Side-chain substitutions in a nanobody designed against a PTS sugar transporter subunit IIB

A surface that mixes exposed nonpolar groups with charges of both signs poses a chemical problem: a binder has to cover the former without stripping water from the latter and leaving them unpaired. The site considered here, on the PTS sugar transporter subunit IIB from Secundilactobacillus, is such a surface, and the binder is a nanobody (VHH).

Target sequence: MDIRLARIGSRLLPKQVASGWVKVTMPNRILIVSNRVVKDHLYQTLMLQSVPSGIEANVMTVKKMLAVYQDPRFDTFKPLLLTETAKDMAKLVKAALI

Starting nanobody: QVQLVESGGGLVQPGRSLRLSCAASGYRFRYNDLAWYRQAPGKQRELVASIDLFDDTDYADSVKGRFTISRDNGKNTVYLQMNSLKPEDTAVYYCNVINRPYWGQGTQVTVSS

A model of the two together, with the target as the first chain:
């Protein structure tokens, strides 16, 4: 998996990330990693309206993101990786290095 | 151009089964999160079932144990197996890619004695 950008932000997918950073990092997917947002379908709907045309998106738990990272089926993913908190990002970084 | 075509609906008696299909063209279902929604007359559209990129599933409480979502990425198709149908399951059923505004015409399911 070729992570194009990893970003921490309490708003996850602000307009600036959705339009400006996609052009610079050229991802093929946006991965939104939050245990909270997975359960909040209204927030998912509102946030995912900002996903640019031609880019796919998934919302998943921290645990599921770790499984995706290790699974060769997803080696073609070139994601923009988003978390709400530095703590969640640290869990992803620590587990991938181990 | 993205098209979603739902099929398999009909008029059935309570307790019977139906299997809905949704085929997509112009859009690839593989690795995307998919869902079935339904809308009864005068009601808001509601989520019925979802399936994620690992094929992990989730269901509305009202259909848990009776409905099963599945997909065949090779046929670019998502399914809803509906068992033990009840009159309250009467609605138009729609498939959807959760993060995209693509909707088909839907398929009518009517459960009536």
């Amino acid at each position: 998996m070729d992570i194009r950008l990893a970003r921490i932000g309490s708003r996850l997918l602000p307009k600036q990330v959705a339009s400006g950073w996609v052009k610079v990092t050229m991802p093929n997917r946006i991965l939104i990693v939050s245990n909270r947002v997975v359960k909040d379908h209204l927030y998912q709907t509102l946030m995912l309206q900002s996903v640019p045309s031609g880019i796919e998106a998934n919302v998943m738990t921290v645990k599921k993101m770790l499984a995706v990272y290790q699974d060769p089926r997803f080696d073609t993913f070139k994601p923009l990786l988003l978390t709400e908190t530095a703590k969640d990002m640290a869990k992803l970084v620590k587990a991938a290095l181990i | 151009q993205v098209q979603l075509v739902e099929s398999g609906g009909g008029l059935v008696q309570p307790g019977r089964s139906l299997r809905l299909s949704c085929a997509a063209s112009g859009y690839r279902f593989r690795y995307n999160d998919l869902a079935w929604y339904r809308q009864a007359p005068g009601k808001q559209r509601e989520l019925v079932a979802s399936i994620d990129l690992f094929d992990d599933t989730d269901y509305a409480d009202s259909v848990k144990g009776r409905f099963t979502i599945s997909r065949d990425n090779g046929k670019n198709t998502v399914y809803l197996q509906m068992n033990s149908l009840k009159p309250e399951d009467t609605a138009v059923y729609y498939c959807n890619v959760i993060n995209r505004p693509y909707w088909g015409q839907g398929t009518q399911v009517t459960v009536s004695s």

Residues are numbered sequentially along each chain, not by an antibody scheme. All structures are predicted, and the effect of each substitution is deduced from the computed interface rather than measured.

In the starting model, Y31 of the nanobody's first binding loop (CDR1) and L53 and F54 of CDR2 gather around target F74 and its nonpolar neighbors. Binder D52 and D56 pair with target K64, while CDR1 and CDR3 form hydrogen bonds along target residues I55 to N58. Each variant is made from the current lead, the best design up to that point, and is compared with it. The starting nanobody is the first lead.

(1) Y to W at position 31 in CDR1, together with L to N at position 53 in CDR2, is predicted to bind worse. In the lead, both binder residues rest against target F74 and F77, and L53 also reaches target M60. The variant cannot be placed reliably, so its contacts are unknown. A bulkier ring or a polar amide could each disturb this nonpolar cluster, and the pair does not separate their effects.

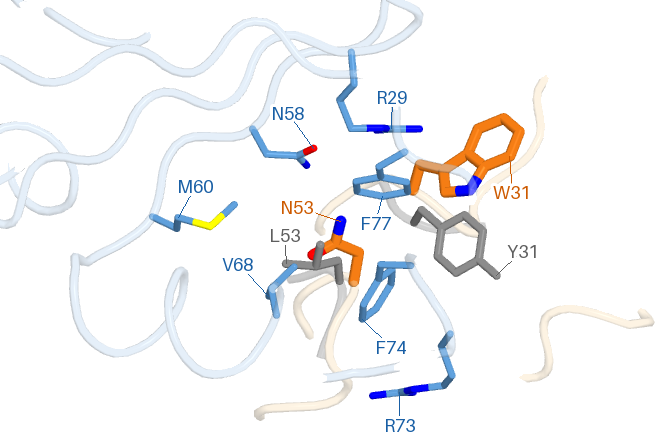
Y to W at position 31 and L to N at position 53, near target M60, R73, F74 and F77, with old side chains in gray, new ones in orange and target residues in blue. Each close-up shows one of several predicted models, with close polar atoms joined by dashes; the text goes by what most predictions agree on, which may be fewer bonds.

(2) With D to I at position 33 in CDR1 and N to V at position 99 in CDR3, predicted affinity falls. Binder D33 hydrogen-bonds to target N58, and binder N99 lies against target L48 while bonding to the backbone of target A57. No dependable arrangement emerges for the variant. Neither new side chain can form a hydrogen bond, which may account for a loss at either position or both.

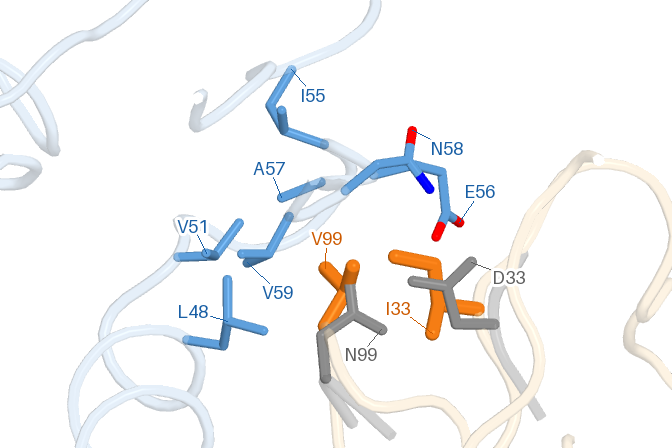
D to I at position 33 and N to V at position 99, with target L48, A57 and N58.

(3) Y to R at position 31 combined with N to I at position 32, both in CDR1, is computed to be unfavorable. Besides its ring contacts, binder Y31 hydrogen-bonds to the backbone of target R73, and binder N32 bonds to target R29. The new geometry is uncertain. Arginine would bring a positive charge near two target arginines, and isoleucine lacks the amide of N32, so either could be responsible.

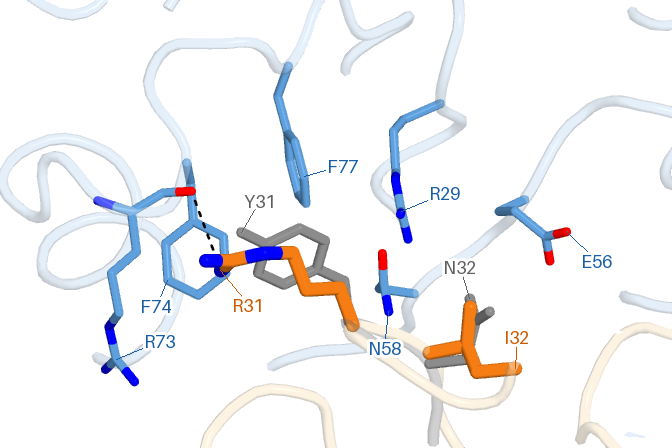
Y to R at position 31 and N to I at position 32, with target R29, R73, F74 and F77.

(4) R to Y at position 100 in CDR3 lowers predicted affinity. The binder's arginine forms a salt bridge with target E56 and a hydrogen bond to the backbone of target I55. Although the variant has no trustworthy placement, a neutral phenol cannot reproduce the charge pair, which is a likely cause.

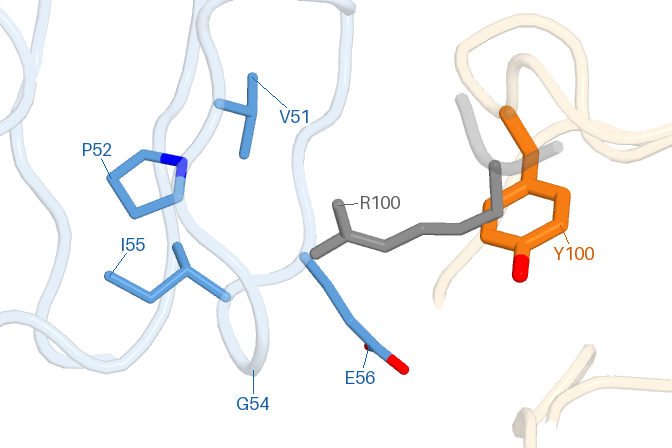
R to Y at position 100, with target V51, P52, I55 and E56.

(5) The variant with L to I at position 53 is predicted to bind worse. Leucine sits against target M60, F74 and F77, whereas the contacts of isoleucine cannot be established. The two are isomers of similar hydrophobicity, so the result suggests that shape matters here, with branching next to the backbone fitting less well.

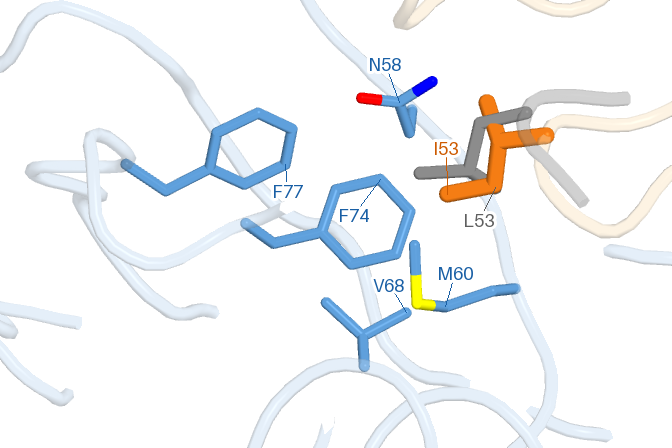
L to I at position 53, with target M60, V68, F74 and F77.

(6) D to Y at position 56 in CDR2 is computed to be unfavorable. Binder D56 shares target K64 with binder D52, each forming a salt bridge. The variant's binding mode is unresolved, but exchanging a small carboxylate for a large neutral ring presumably leaves the lysine less well compensated.

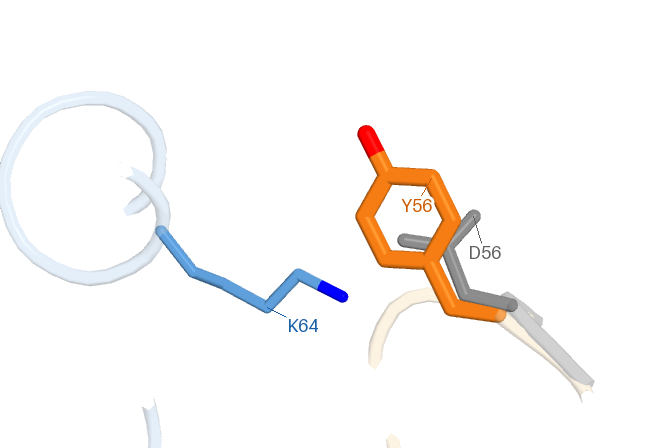
D to Y at position 56 beside target K64, with the variant laid onto the earlier design's pose.

(7) With P to N at position 101 in CDR3, predicted affinity rises. Neither residue makes a persistent contact with the target, although nearby binder N99 gains packing against target A57. Direct contacts at position 101 therefore do not explain the gain. Releasing proline's backbone constraint may let the loop settle differently. This variant becomes the current lead, and N101 is carried forward.

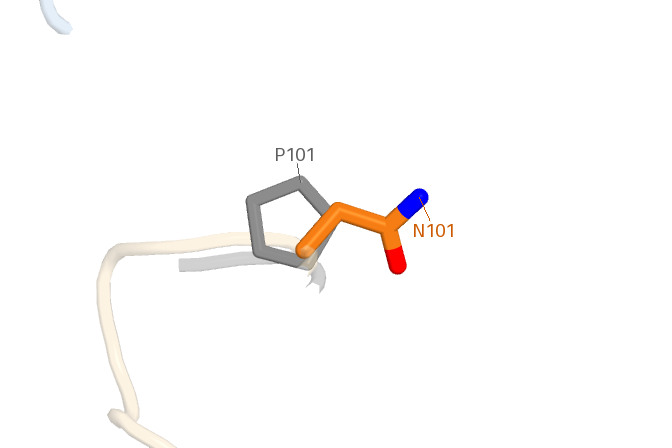
P to N at position 101, with no target residue close enough to be drawn.

(8) L to S at position 53 is predicted to bind much worse. The leucine it replaces spans target M60, F74 and F77, and the serine variant finds no well-defined position on the target. A short, polar side chain would probably leave this hydrophobic patch largely uncovered.

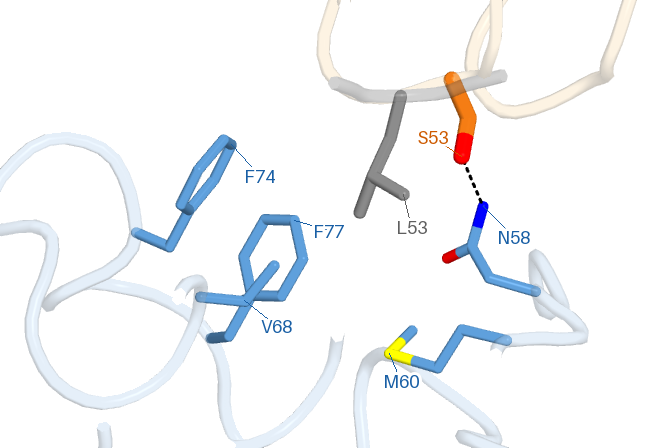
L to S at position 53, with target M60, V68, F74 and F77.

(9) For Y to E at position 31 together with L to T at position 53, predicted affinity falls. Both original side chains contact target F74 and F77, and the modelled complex is too uncertain to show what replaces those contacts. A carboxylate and a small hydroxyl-bearing side chain are both plausibly poor partners for these rings, though their shares of the loss are unknown.

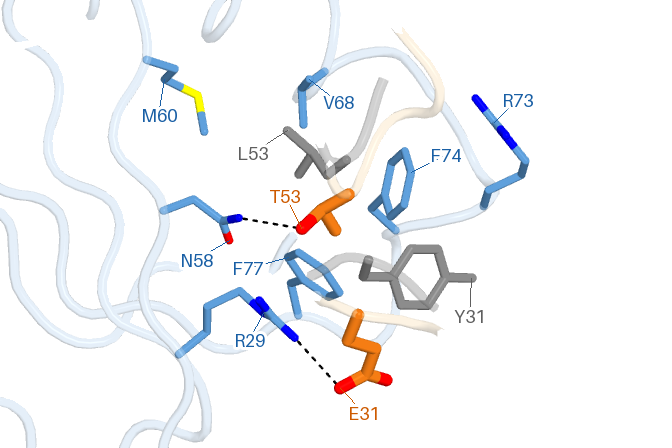
Y to E at position 31 and L to T at position 53, with target R29, M60, F74 and F77.

(10) Y to W at position 31 with D to N at position 33 leaves predicted affinity about unchanged. Binder W31 keeps the main-chain hydrogen bonds to target R29 and N58 and the packing with target F74 and F77. It leans on target R73 instead of bonding to its backbone. Binder N33 retains the bond to target N58 and adds one to the backbone of target V59. Tryptophan thus seems tolerable, at least in this pairing, which points tentatively to position 53 as the problem in variant 1. The current lead is retained.

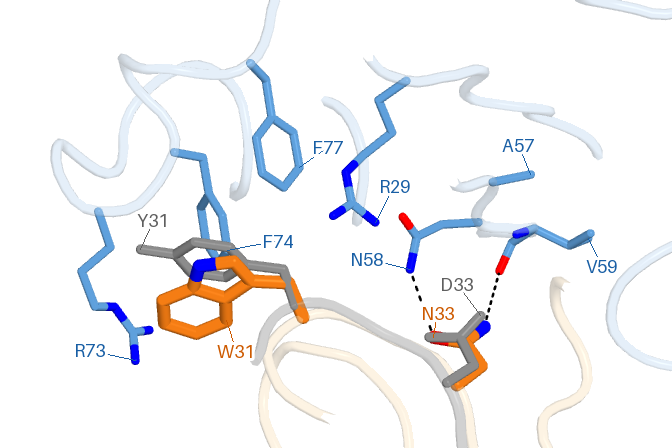
Y to W at position 31 and D to N at position 33, with target N58, V59, R73, F74 and F77.

(11) N to Q at position 32 in CDR1, combined with F to M at position 54 in CDR2, is computed to be favorable. Binder Q32 gives up the hydrogen bond to target R29 and only grazes the surface. Binder M54 preserves the phenylalanine's contacts with target K64, A67, V68 and F74, reaches target D71, and bonds through its main chain to target R73. Elsewhere, binder L53 gains contact with target V68, and binder D55 forms a salt bridge with target R73. The bonds from binder Y31 to target R29 and from binder D33 to target N58 are lost, as is the contact of framework L47 with target H41. Flexible methionine may seat CDR2 more closely, but neither substitution is tested alone. Both enter the current lead.

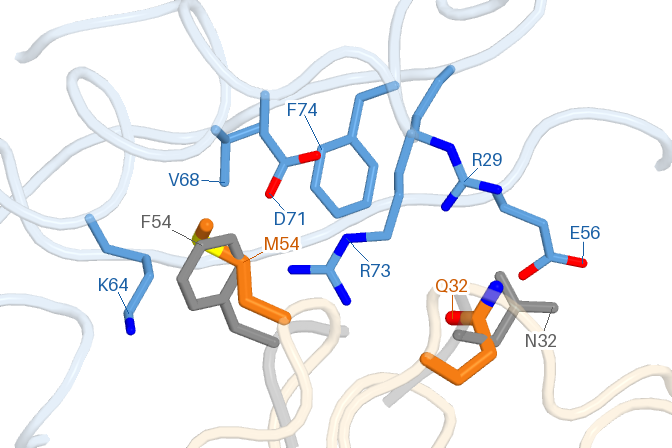
N to Q at position 32 and F to M at position 54, with target R29, K64, V68, D71, R73 and F74.

(12) R to K at position 100 is predicted to bind about as well as the current lead, which stays in place. Lysine maintains the salt bridge with target E56 but lacks arginine's bond to the backbone of target I55. Taken with variant 4, this suggests that the positive charge matters more than the extra hydrogen bond.

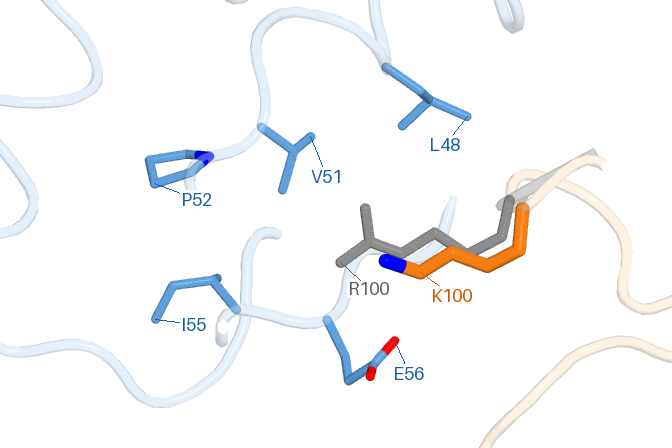
R to K at position 100, with target L48, I55 and E56.

(13) With L to Q at position 53, predicted affinity falls. Leucine now touches target M60, V68, F74 and F77, of which glutamine keeps only F74. Binder Q32 gains a hydrogen bond to the backbone of target A57, but this apparently does not offset the poorer coverage of a nonpolar patch by an amide.

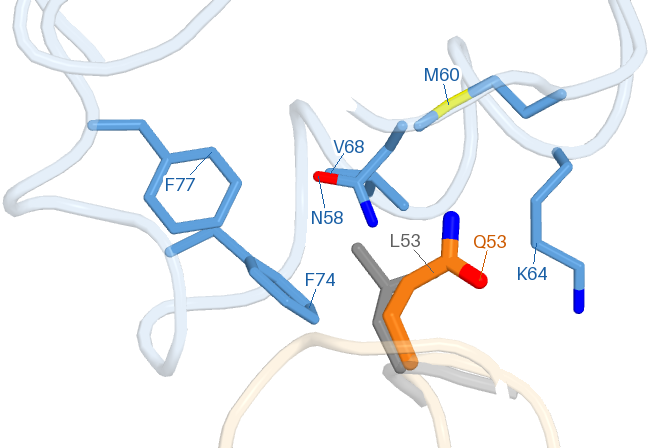
L to Q at position 53, with target M60, V68, F74 and F77.

(14) L to E at position 53 is computed to be strongly unfavorable. Glutamate stays against target V68 and F74 but loses M60 and F77, while binder Q32 picks up contact with target E56. Because glutamate retains more of the packing than glutamine yet fares worse, the added penalty probably comes from removing water from a charge in nonpolar surroundings.

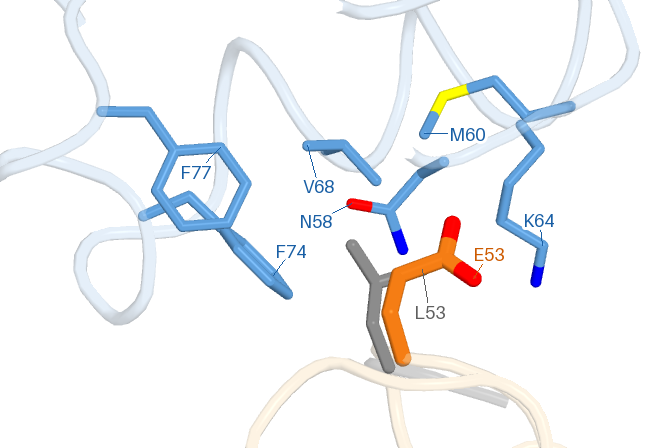
L to E at position 53, with target M60, K64, V68, F74 and F77.

(15) The variant carrying L to F at position 53 is predicted to bind worse. The ring keeps contact with target M60, V68 and F74, but exchanges target F77 for the polar N58. As with isoleucine, hydrophobicity alone appears insufficient, and a large flat side chain may match this space less well than leucine.

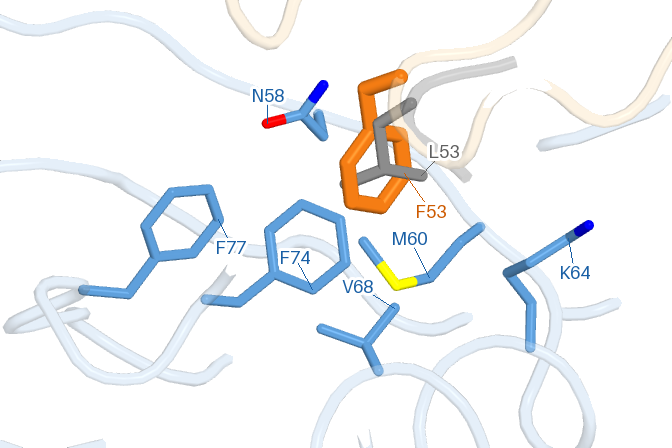
L to F at position 53, with target N58, M60, V68, F74 and F77.

(16) D to W at position 52 in CDR2 lowers predicted affinity. The salt bridge to target K64 disappears, and the indole only brushes target V59 and K64. Binder Q32 gains contact with target E56, and binder D33 recovers its bond to target N58, without making up the difference. Together with variant 6, this suggests that both aspartates help, although the bulk of the replacements may also contribute.

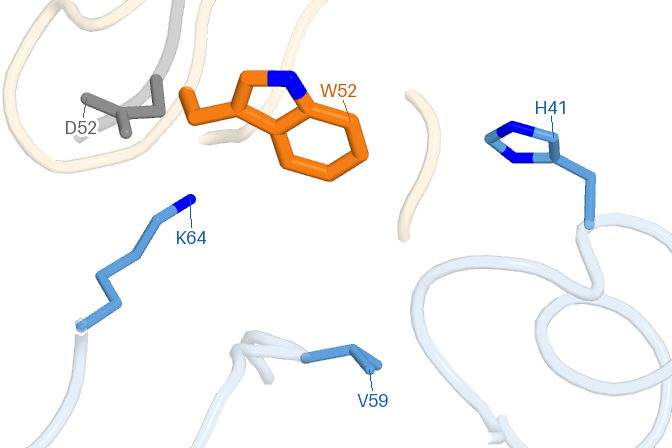
D to W at position 52, with target H41, V59 and K64.

(17) With Y to F at position 31, predicted affinity rises. Removing the hydroxyl eliminates the hydrogen bond to the backbone of target R73, but the ring still lies against target F74 and F77, and the main-chain bond to target N58 persists. Binder Q32 also gains packing against target E56. One reading is that the hydroxyl costs more to desolvate than its bond returns. F31 is kept in the current lead.

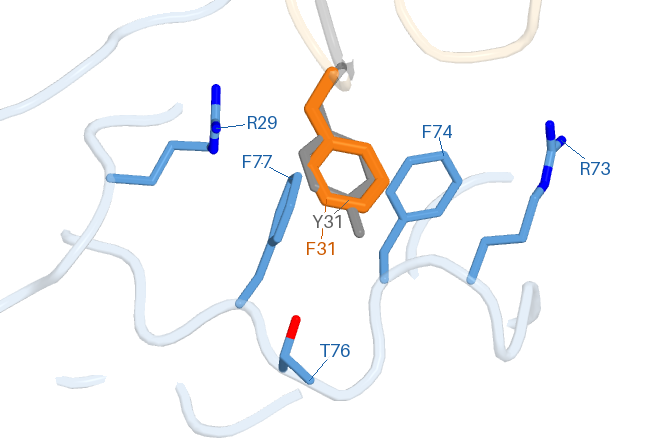
Y to F at position 31, with target R29, R73, F74, T76 and F77.

Variant 17 is the best design overall. It carries Y to F at position 31, N to Q at position 32, F to M at position 54 and P to N at position 101. It is predicted to bind much better than the starting nanobody, with moderate confidence in the modelled interface.

Final nanobody: QVQLVESGGGLVQPGRSLRLSCAASGYRFRFQDLAWYRQAPGKQRELVASIDLMDDTDYADSVKGRFTISRDNGKNTVYLQMNSLKPEDTAVYYCNVINRNYWGQGTQVTVSS

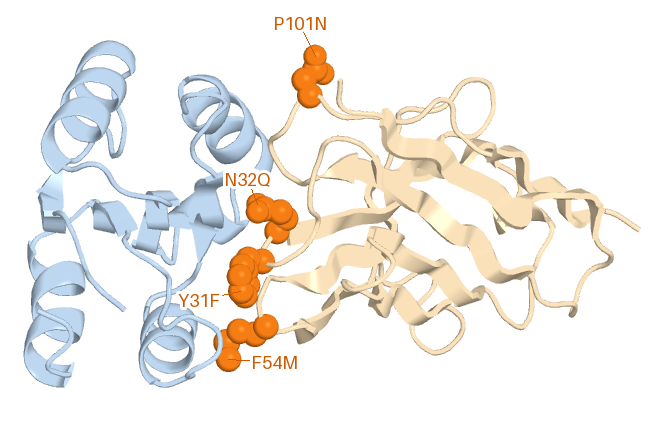
The whole final complex, with the target in pale blue, the binder in pale orange and the side chains that differ from the start as orange spheres.

The predictions favor a binder that covers the target's nonpolar patch of M60, V68, F74 and F77 using positions 31, 53 and 54. Position 53 is best served by leucine, since every alternative tried there, whether smaller, polar, charged, differently branched or aromatic, is computed to be unfavorable. Position 31 suits an aromatic ring, with phenylalanine preferred over tyrosine. Methionine fits at position 54, although its benefit is seen only alongside glutamine at position 32. Away from direct contact, asparagine is favored over proline at position 101.

Around this core, the predictions favor complementary charges: aspartates at binder positions 52 and 56 for target K64, and arginine or lysine at position 100 for target E56. In the final model, binder Y27 and D33 add hydrogen bonds to target E56 and N58, respectively, and binder N99 rests against target Q44 and L48. The changes to avoid, by these predictions, are introducing charged or small polar side chains into the core, replacing the salt-bridging residues with bulky aromatics, and making positions 33 and 99 aliphatic together.